The surface covered by the binder, a nanobody, lay on the strands and an adjoining loop of the bacterial large ribosomal subunit protein bL17, where leucines were interspersed with charged residues. All structures and binding effects described here were computed predictions rather than measurements.

Target sequence: MGRKLGRSSAQRNALRRTLITQLIEKERIETTEAKAKFVRADAEKLITLAKRGLSARENEPEATATARAVHARRLIAARLNDPEVVKKLFDTIAPRYDKRAGGYTRILKLGRRLGDAAEMVLLEMVEE

Starting nanobody: QVQLVESGGGLVQAGGSLRLSCGASGTIIRILGMGWYRQASGKQRELVASIFTLGNTDYADSVKGRFTISRDNAKNTVYLQMNSLKPEDTAVYYCKAVVLLNGESDEYWGQGTQVTVSS

Structure prediction before any mutation:
Amino acid sequence: MGRKLGRSSAQRNALRRTLITQLIEKERIETTEAKAKFVRADAEKLITLAKRGLSARENEPEATATARAVHARRLIAARLNDPEVVKKLFDTIAPRYDKRAGGYTRILKLGRRLGDAAEMVLLEMVEE
Amino acid sequence: QVQLVESGGGLVQAGGSLRLSCGASGTIIRILGMGWYRQASGKQRELVASIFTLGNTDYADSVKGRFTISRDNAKNTVYLQMNSLKPEDTAVYYCKAVVLLNGESDEYWGQGTQVTVSS
């Protein structure tokens, strides 16, 4: 993202947020390998955070569990562009990977595109 | 493992049209992308058109507006519709597929089909 001249930190953060949101919403995105790598890292952190919030409700006293879940949702909402995608992360994505300790996404090489010859990849959610 | 078979090449007059097909067969879990390359006599092989997993396409400038790549996922087949053909389009056209095998992507190539455009 920040390898081209003329992009501000705010523009890079907005693109990052958009790509992460799209990945969780669509569960697959096509992008450059460079973008996929940093989006992947952030997206997996958000999935882990959602899982921790959900786990607290089942394993901790109600007051502590509620505080942890609210905190997790707040952090996730700050990183995603769409409240419905936040809801999906908690209701669908995080429960899907309840028993998985990580590695929720994969990067599959698609080949280079014309123009800048950037390596294109499919970044997608793994099956359970 | 995976085999690609091109068809639809031949001799055609300038201004004419051809439709190339490339069928993929064998042990295929998933096709991630397909494309057409061409190699004219004495030249390096060049990308003509690609279509990726989500349907995004990429075209060489020399063929934009004249060629259209499409696919039929049920048949593991990619097509290249070539309209308004020019003598400069004369080449062997090769199909390439990027296939998911054993958790990794691999490239496969067809044997090529000759397209000859006469003036």
């Amino acid at each position: 993202m920040g390898r081209k001249l003329g992009r501000s930190s705010a523009q890079r953060n907005a693109l990052r947020r958009t790509l992460i949101t799209q990945l969780i919403e669509k569960e697959r995105i096509e992008t450059t390998e460079a973008k996929a790598k940093f989006v992947r890292a952030d997206a997996e952190k958000l999935i882990t955070l959602a899982k921790r919030g959900l786990s607290a409700r089942e394993n901790e006293p109600e007051a502590t569990a509620t505080a942890r879940a609210v905190h997790a949702r707040r952090l996730i909402a700050a990183r995603l562009n769409d409240p419905e995608v936040v809801k999906k992360l908690f209701d669908t994505i995080a429960p899907r990977y309840d028993k998985r300790a990580g590695g929720y996404t994969r990067i599959l090489k698609l080949g280079r595109r014309l123009g800048d010859a950037a390596e294109m990849v499919l970044l997608e959610m793994v099956e359970e | 493992q995976v085999q690609l078979v091109e068809s639809g090449g031949g001799l055609v007059q300038a201004g004419g049209s051809l439709r190339l097909s490339c069928g993929a067969s064998g042990t295929i879990i998933r096709i991630l992308g397909m494309g057409w390359y061409r190699q004219a006599s004495g030249k390096q092989r060049e990308l003509v058109a690609s279509i990726f997993t989500l349907g995004n396409t990429d075209y060489a400038d020399s063929v934009k507006g004249r060629f259209t790549i499409s696919r039929d996922n049920a048949k593991n087949t990619v097509y290249l519709q070539m309209n308004s053909l020019k003598p400069e389009d004369t080449a062997v056209y090769y199909c390439k597929a990027v296939v998911l095998l054993n958790g990794e992507s691999d490239e496969y190539w067809g044997q090529g089909t000759q397209v000859t455009v006469s003036s």

Residues were numbered sequentially along each chain, without an antibody scheme. Initially, binder Leu32 (CDR1), Phe52 (CDR2), Val98 and Leu100 (CDR3) covered a patch formed by target Leu108 and Leu110. Binder Thr53, Leu54 and Asn56 (CDR2) hydrogen-bonded to target Glu30, while Asp58 (CDR2) and framework Leu47 met target Leu114. Each trial mutated the best nanobody so far, termed the reference, and was compared with it.

## Trial 1: F52I and G55Y

Introducing F52I and G55Y was predicted to lower binding. In CDR2, Phe52 had rested on target Leu110 and Gly55 had grazed target Glu30, but the variant could not be placed reliably. Either the lost ring or the bulk replacing glycine may have been responsible.

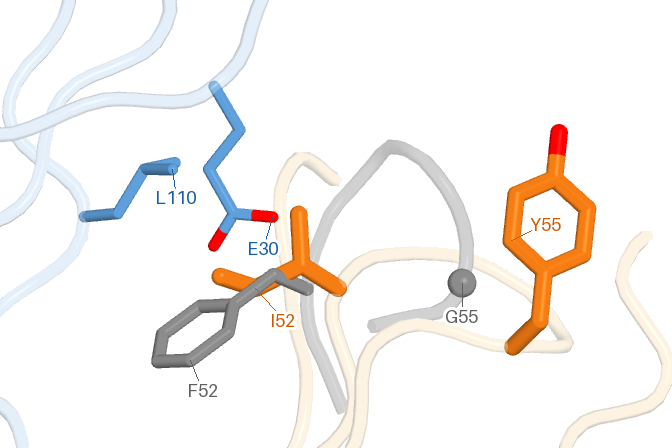
F52I and G55Y, with old side chains in gray, new ones in orange, and target Glu30 and Leu110 in blue. Here and below, any dashes link polar atoms that lie close in one sampled model; the description keeps to bonds found in a majority of the models.

## Trial 2: L32I and F52W

With L32I and F52W, modelled recognition of the target deteriorated sharply. Both original residues had touched target Leu110, with Leu32 also reaching Leu108. No dependable pose emerged to distinguish the effect of altered branching from that of a larger ring.

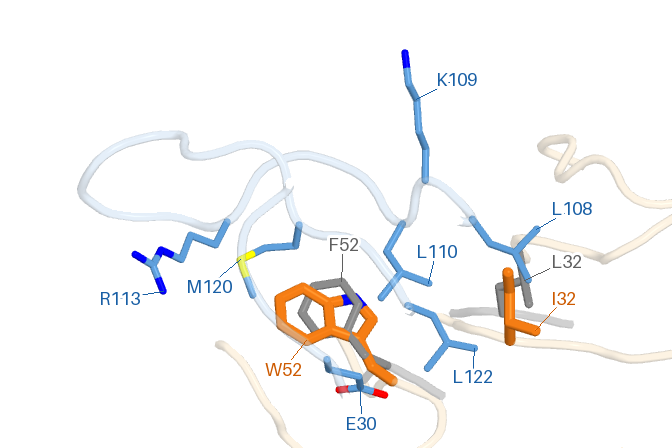
L32I and F52W near target Leu108, Leu110 and Met120.

## Trial 3: G55E and D58N

The predicted effect of G55E and D58N on binding was roughly neutral, and neither was retained. Glu55 found no lasting partner, and Asn58 lost the aspartate's packing on target Leu114 and hydrogen bond to its backbone. The contacts did not explain why this cost so little.

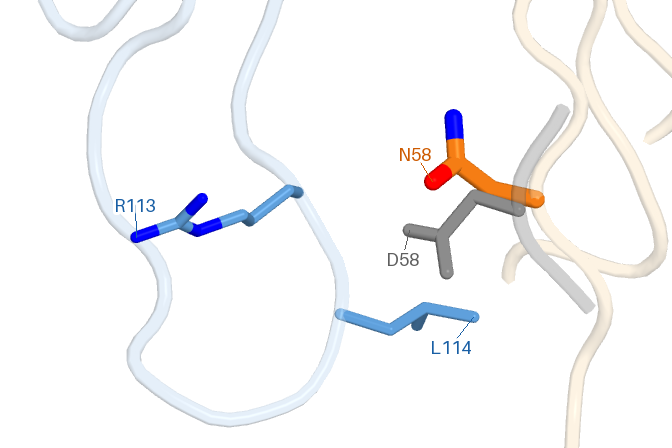
D58N beside target Arg113 and Leu114.

## Trial 4: F52Y and L100Q

Introducing F52Y and L100Q left predicted binding essentially intact. Tyr52 still lay against target Leu110 and Gln100 against target Leu108, while binder Thr53 gained a hydrogen bond to target Arg28. Added polarity seemed tolerable where packing survived. The starting design remained the reference.

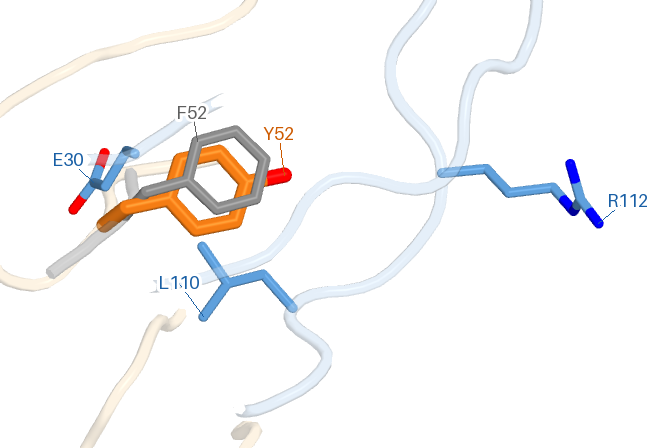
F52Y with target Glu30, Leu110 and Arg112.

## Trial 5: G33S and S105Q

When G33S and S105Q were made, modelled recognition improved, and the variant became the reference. In CDR1, where glycine had lacked a steady contact, Ser33 touched target Leu110 and hydrogen-bonded to its backbone. In CDR3, Gln105 preserved serine's bond to the backbone of target Lys109 and added packing against Leu108 and Lys109. Binder Phe52 also reached target Met120. A small hydroxyl and a longer amide plausibly suited the strand's available backbone groups, although their contributions were not separated.

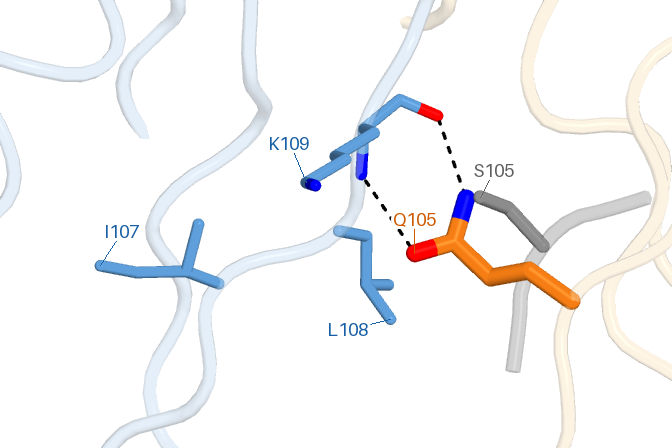
S105Q alongside target Ile107, Leu108 and Lys109.

## Trial 6: F52W and V98I

The computed effect of F52W and V98I on binding was positive, and both were carried forward. Trp52 kept phenylalanine's contacts with target Leu110 and Met120 and extended to Arg113. Ile98 settled against target Leu110, which valine had only brushed in the reference. The larger side chains probably filled space around that leucine. F52W had also appeared in trial 2, so that loss may have reflected L32I or the different surrounding residues.

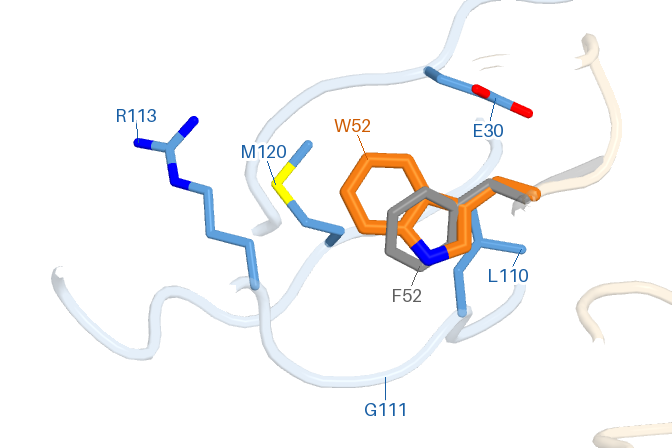
F52W among target Leu110, Arg113 and Met120.

## Trial 7: T53S and I98H

Introducing T53S and I98H lowered predicted binding. Ser53 retained the main-chain bond to target Glu30 and the contact with Leu122, and His98 still met target Leu110. The contacts thus offered no explanation, though both replacements were less hydrophobic.

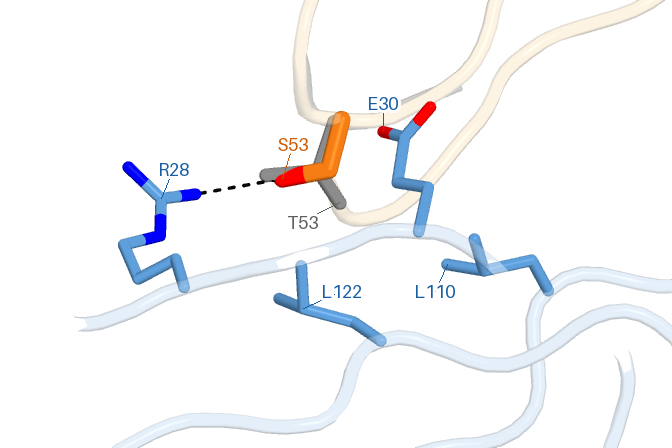
T53S near target Arg28, Glu30 and Leu122.

## Trial 8: S33L and D58T

With S33L and D58T, predicted recognition deteriorated greatly, and no trustworthy complex was obtained. Ser33 had bonded to the target backbone at Leu110, and Asp58 at Leu114, while also lying against target Arg113 and Leu114. Leucine lacked serine's hydroxyl and may have crowded the strand, but Thr58 could also have contributed.

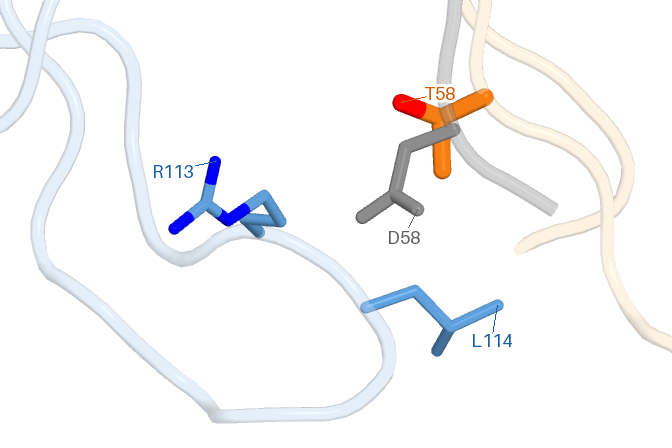
D58T beside target Arg113 and Leu114.

## Trial 9: T53L and L100V

The modelled effect of T53L and L100V on binding was strongly negative. Thr53 had engaged target Glu30 and Leu122, and Leu100 had covered target Leu108; the new contacts were uncertain. Leucine may have been too large at the first site, or valine too short at the second.

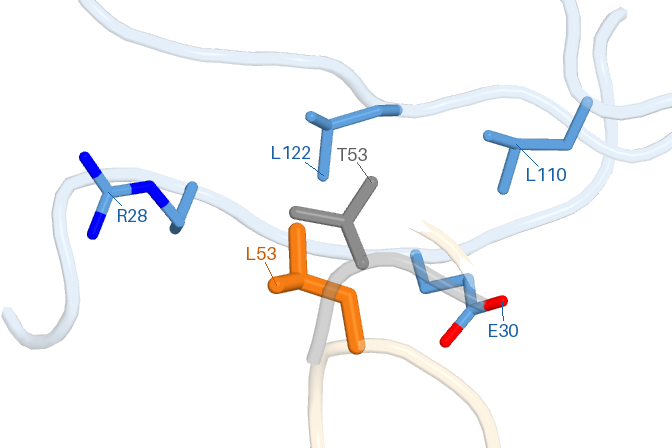
T53L with target Arg28, Glu30 and Leu122.

## Trial 10: R30E and L32W

Introducing R30E and L32W was predicted to lower binding severely and left the pose unresolved. In CDR1, Arg30 had formed a salt bridge with target Glu124 despite the nearby positive charges of target Arg28 and Arg106. Glutamate might have suited those arginines but repelled Glu124, and tryptophan may not have fitted where Leu32 met target Leu108.

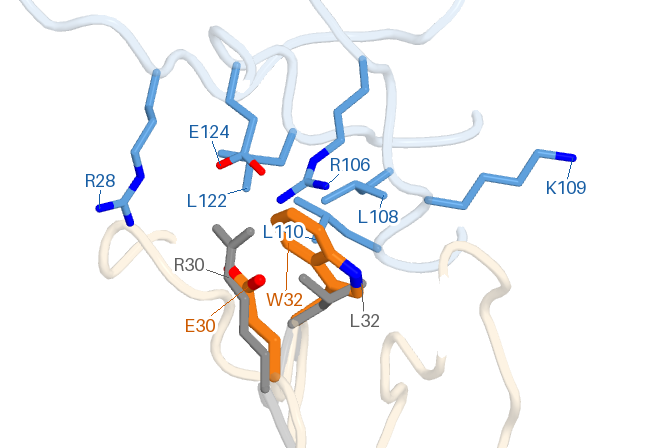
R30E and L32W laid onto the reference pose, near target Arg28, Arg106, Leu108 and Glu124.

## Trial 11: T53P and L54I

Once T53P and L54I were made, computed recognition fell steeply, with no credible placement. Both original residues had bonded through their backbone to target Glu30, and Leu54 had nestled among target Arg28, Ile29, Glu30 and Leu122. Proline, which is rigid and lacks an amide hydrogen, may have distorted this segment, as might the beta-branched isoleucine.

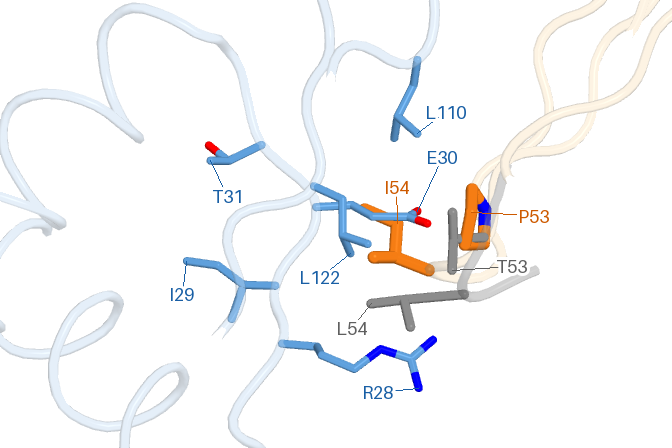
T53P and L54I superimposed on the reference pose, with target Arg28, Ile29, Glu30 and Leu122.

## Trial 12: T53S and N56D

The predicted effect of T53S and N56D on binding was negative. Ser53 kept its backbone bond to target Glu30 but exchanged packing on Leu122 for a hydrogen bond to target Arg28. Asp56 put a negative charge beside Glu30, where asparagine had formed a hydrogen bond. Repulsion was a plausible cause, although T53S had also accompanied the decline in trial 7.

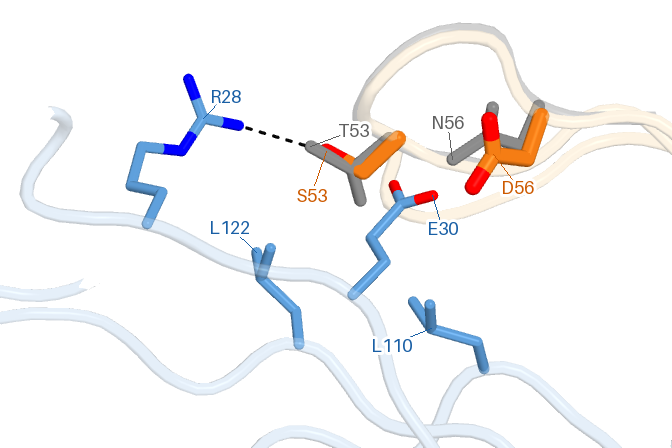
T53S and N56D near target Arg28, Glu30 and Leu122.

## Trial 13: L32W and S33K

Introducing L32W and S33K greatly lowered expected binding, and the variant had no convincing pose. Leu32 had contacted target Leu108, and Ser33 the backbone of target Leu110. CDR1 perhaps lay too close to this strand to accommodate such large replacements.

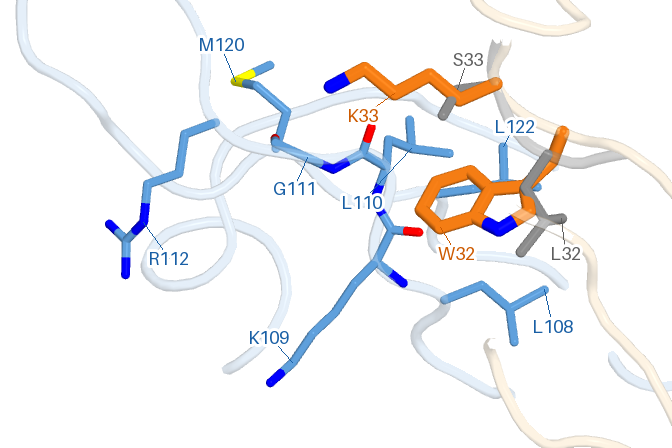
L32W and S33K laid onto the reference pose, along target Leu108, Lys109 and Leu110.

## Trial 14: W52I and Y59R

With W52I and Y59R, modelled recognition deteriorated substantially. Ile52 touched target Glu30 and Leu110 but lost tryptophan's reach to Arg113 and Met120. Binder Ser33 also lost its bond to Leu110, and binder Thr53 its hold on target Glu30 and Leu122. Position 59 in CDR2 only skimmed target Leu114 before and after, suggesting that the missing ring mattered more.

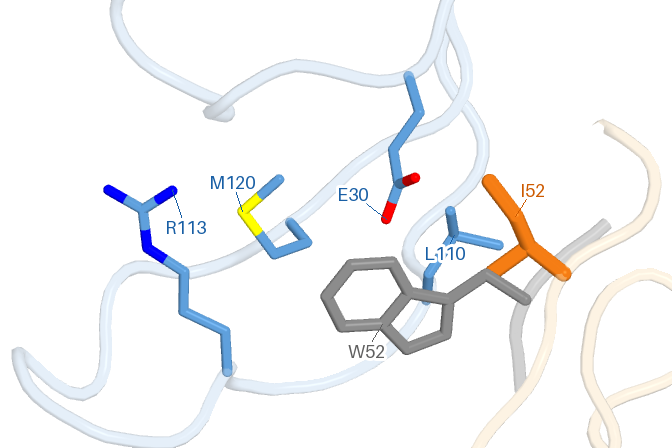
W52I among target Glu30, Leu110, Arg113 and Met120.

## Trial 15: D58L and Y59E

The computed effect of D58L and Y59E on binding was negative. Leu58 stayed against target Arg113 but gave up both the packing and the hydrogen bond at Leu114, and Glu59 lost tyrosine's marginal contact there. New packing of binder Trp52 against target Glu30 apparently did not compensate. Because trial 3 had tolerated a similar loss at position 58, the explanation remained incomplete.

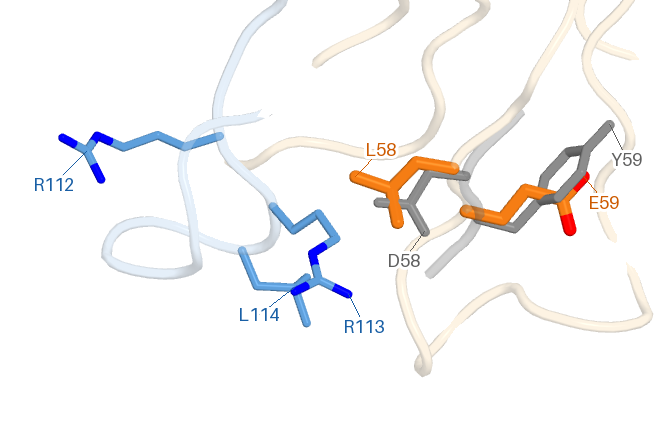
D58L and Y59E beside target Arg112, Arg113 and Leu114.

## Trial 16: S33F and W52Y

Introducing S33F and W52Y lowered predicted binding sharply and left the new contacts undetermined. Phenylalanine could not reproduce a hydroxyl's bond to target Leu110, and tyrosine offered less surface than tryptophan to target Leu110, Arg113 and Met120. Tyr52 had been tolerated in an earlier background, making crowding at position 33 the likelier cause.

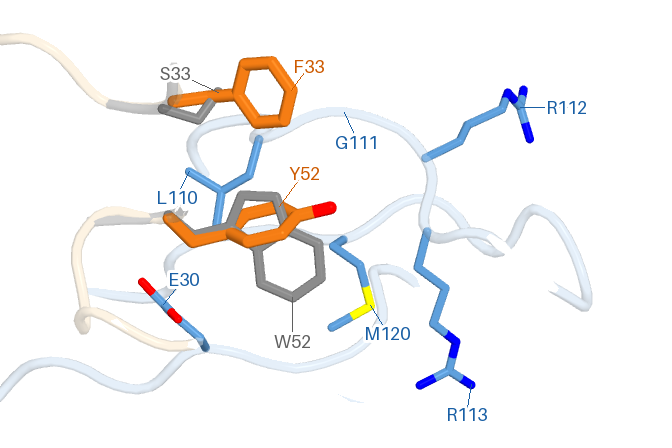
S33F and W52Y superimposed on the reference pose, near target Leu110, Arg113 and Met120.

## Trial 17: R30W and L100I

When R30W and L100I were made, predicted recognition deteriorated severely, and no reliable arrangement was found. Tryptophan could not replace the salt bridge to target Glu124, while isoleucine may have fitted target Leu108 less well than leucine had.

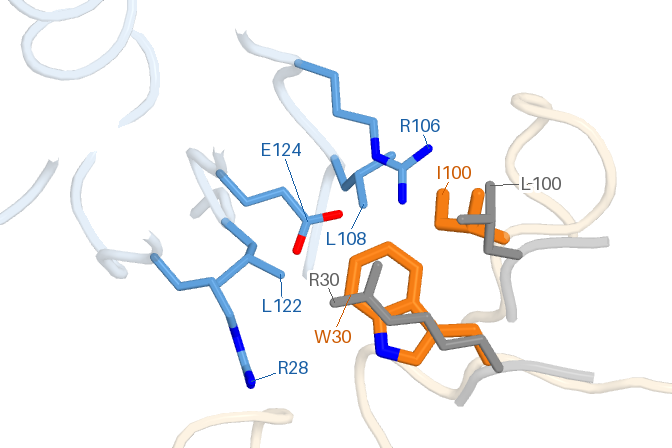
R30W and L100I laid onto the reference pose, with target Arg106, Leu108 and Glu124.

## Trial 18: R30H and L100F

The modelled effect of R30H and L100F on binding was negative. His30 made no persistent contact, whereas Phe100 kept target Leu108 and also reached target Arg106. Losing the salt bridge to target Glu124 may have outweighed both the added packing and the relief of like-charge repulsion.

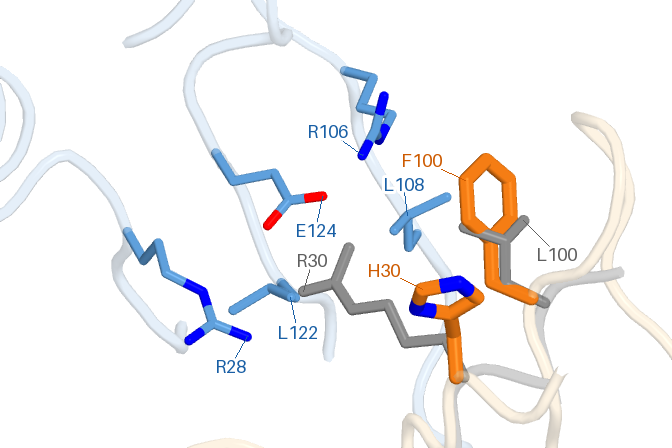
R30H and L100F near target Arg28, Arg106, Leu108 and Glu124.

## The resulting interface

The best design was that of trial 6, carrying G33S, F52W, V98I and S105Q. It was predicted to bind far better than the starting nanobody, with moderate confidence in the interface.

Final nanobody: QVQLVESGGGLVQAGGSLRLSCGASGTIIRILSMGWYRQASGKQRELVASIWTLGNTDYADSVKGRFTISRDNAKNTVYLQMNSLKPEDTAVYYCKAIVLLNGEQDEYWGQGTQVTVSS

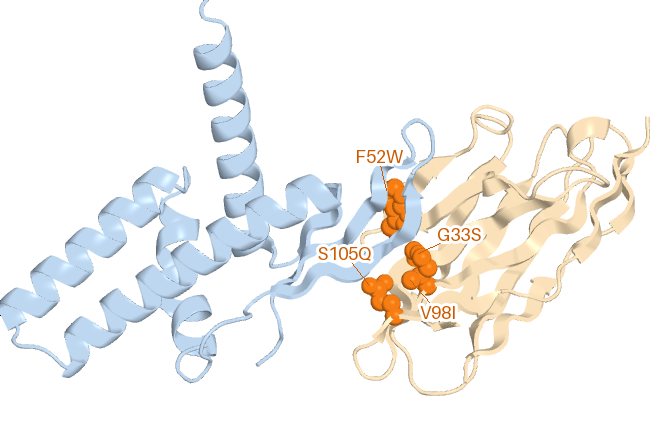
The final complex, with the target in pale blue, the binder in pale orange and side chains differing from the start as orange spheres.

Mutations came in pairs, so preferences at single positions remained inferences. The predictions favored hydrophobic cover over target Leu108 and Leu110 from binder Leu32, Trp52, Ile98 and Leu100, with glutamine also tolerated at position 100. They favored hydrogen bonds to that strand's backbone from a small serine at binder position 33 and a longer glutamine at 105. Around this core, the preferred binder kept Thr53, Leu54 and a neutral Asn56 against target Glu30, a positive Arg30 facing target Glu124, and Leu47 and the less essential Asp58 at target Leu114. Changes to avoid in the binder, on these predictions, included added bulk at 32 or 33, loss of the aromatic ring at 52, replacement of Arg30 or Thr53, and a negative charge at 56.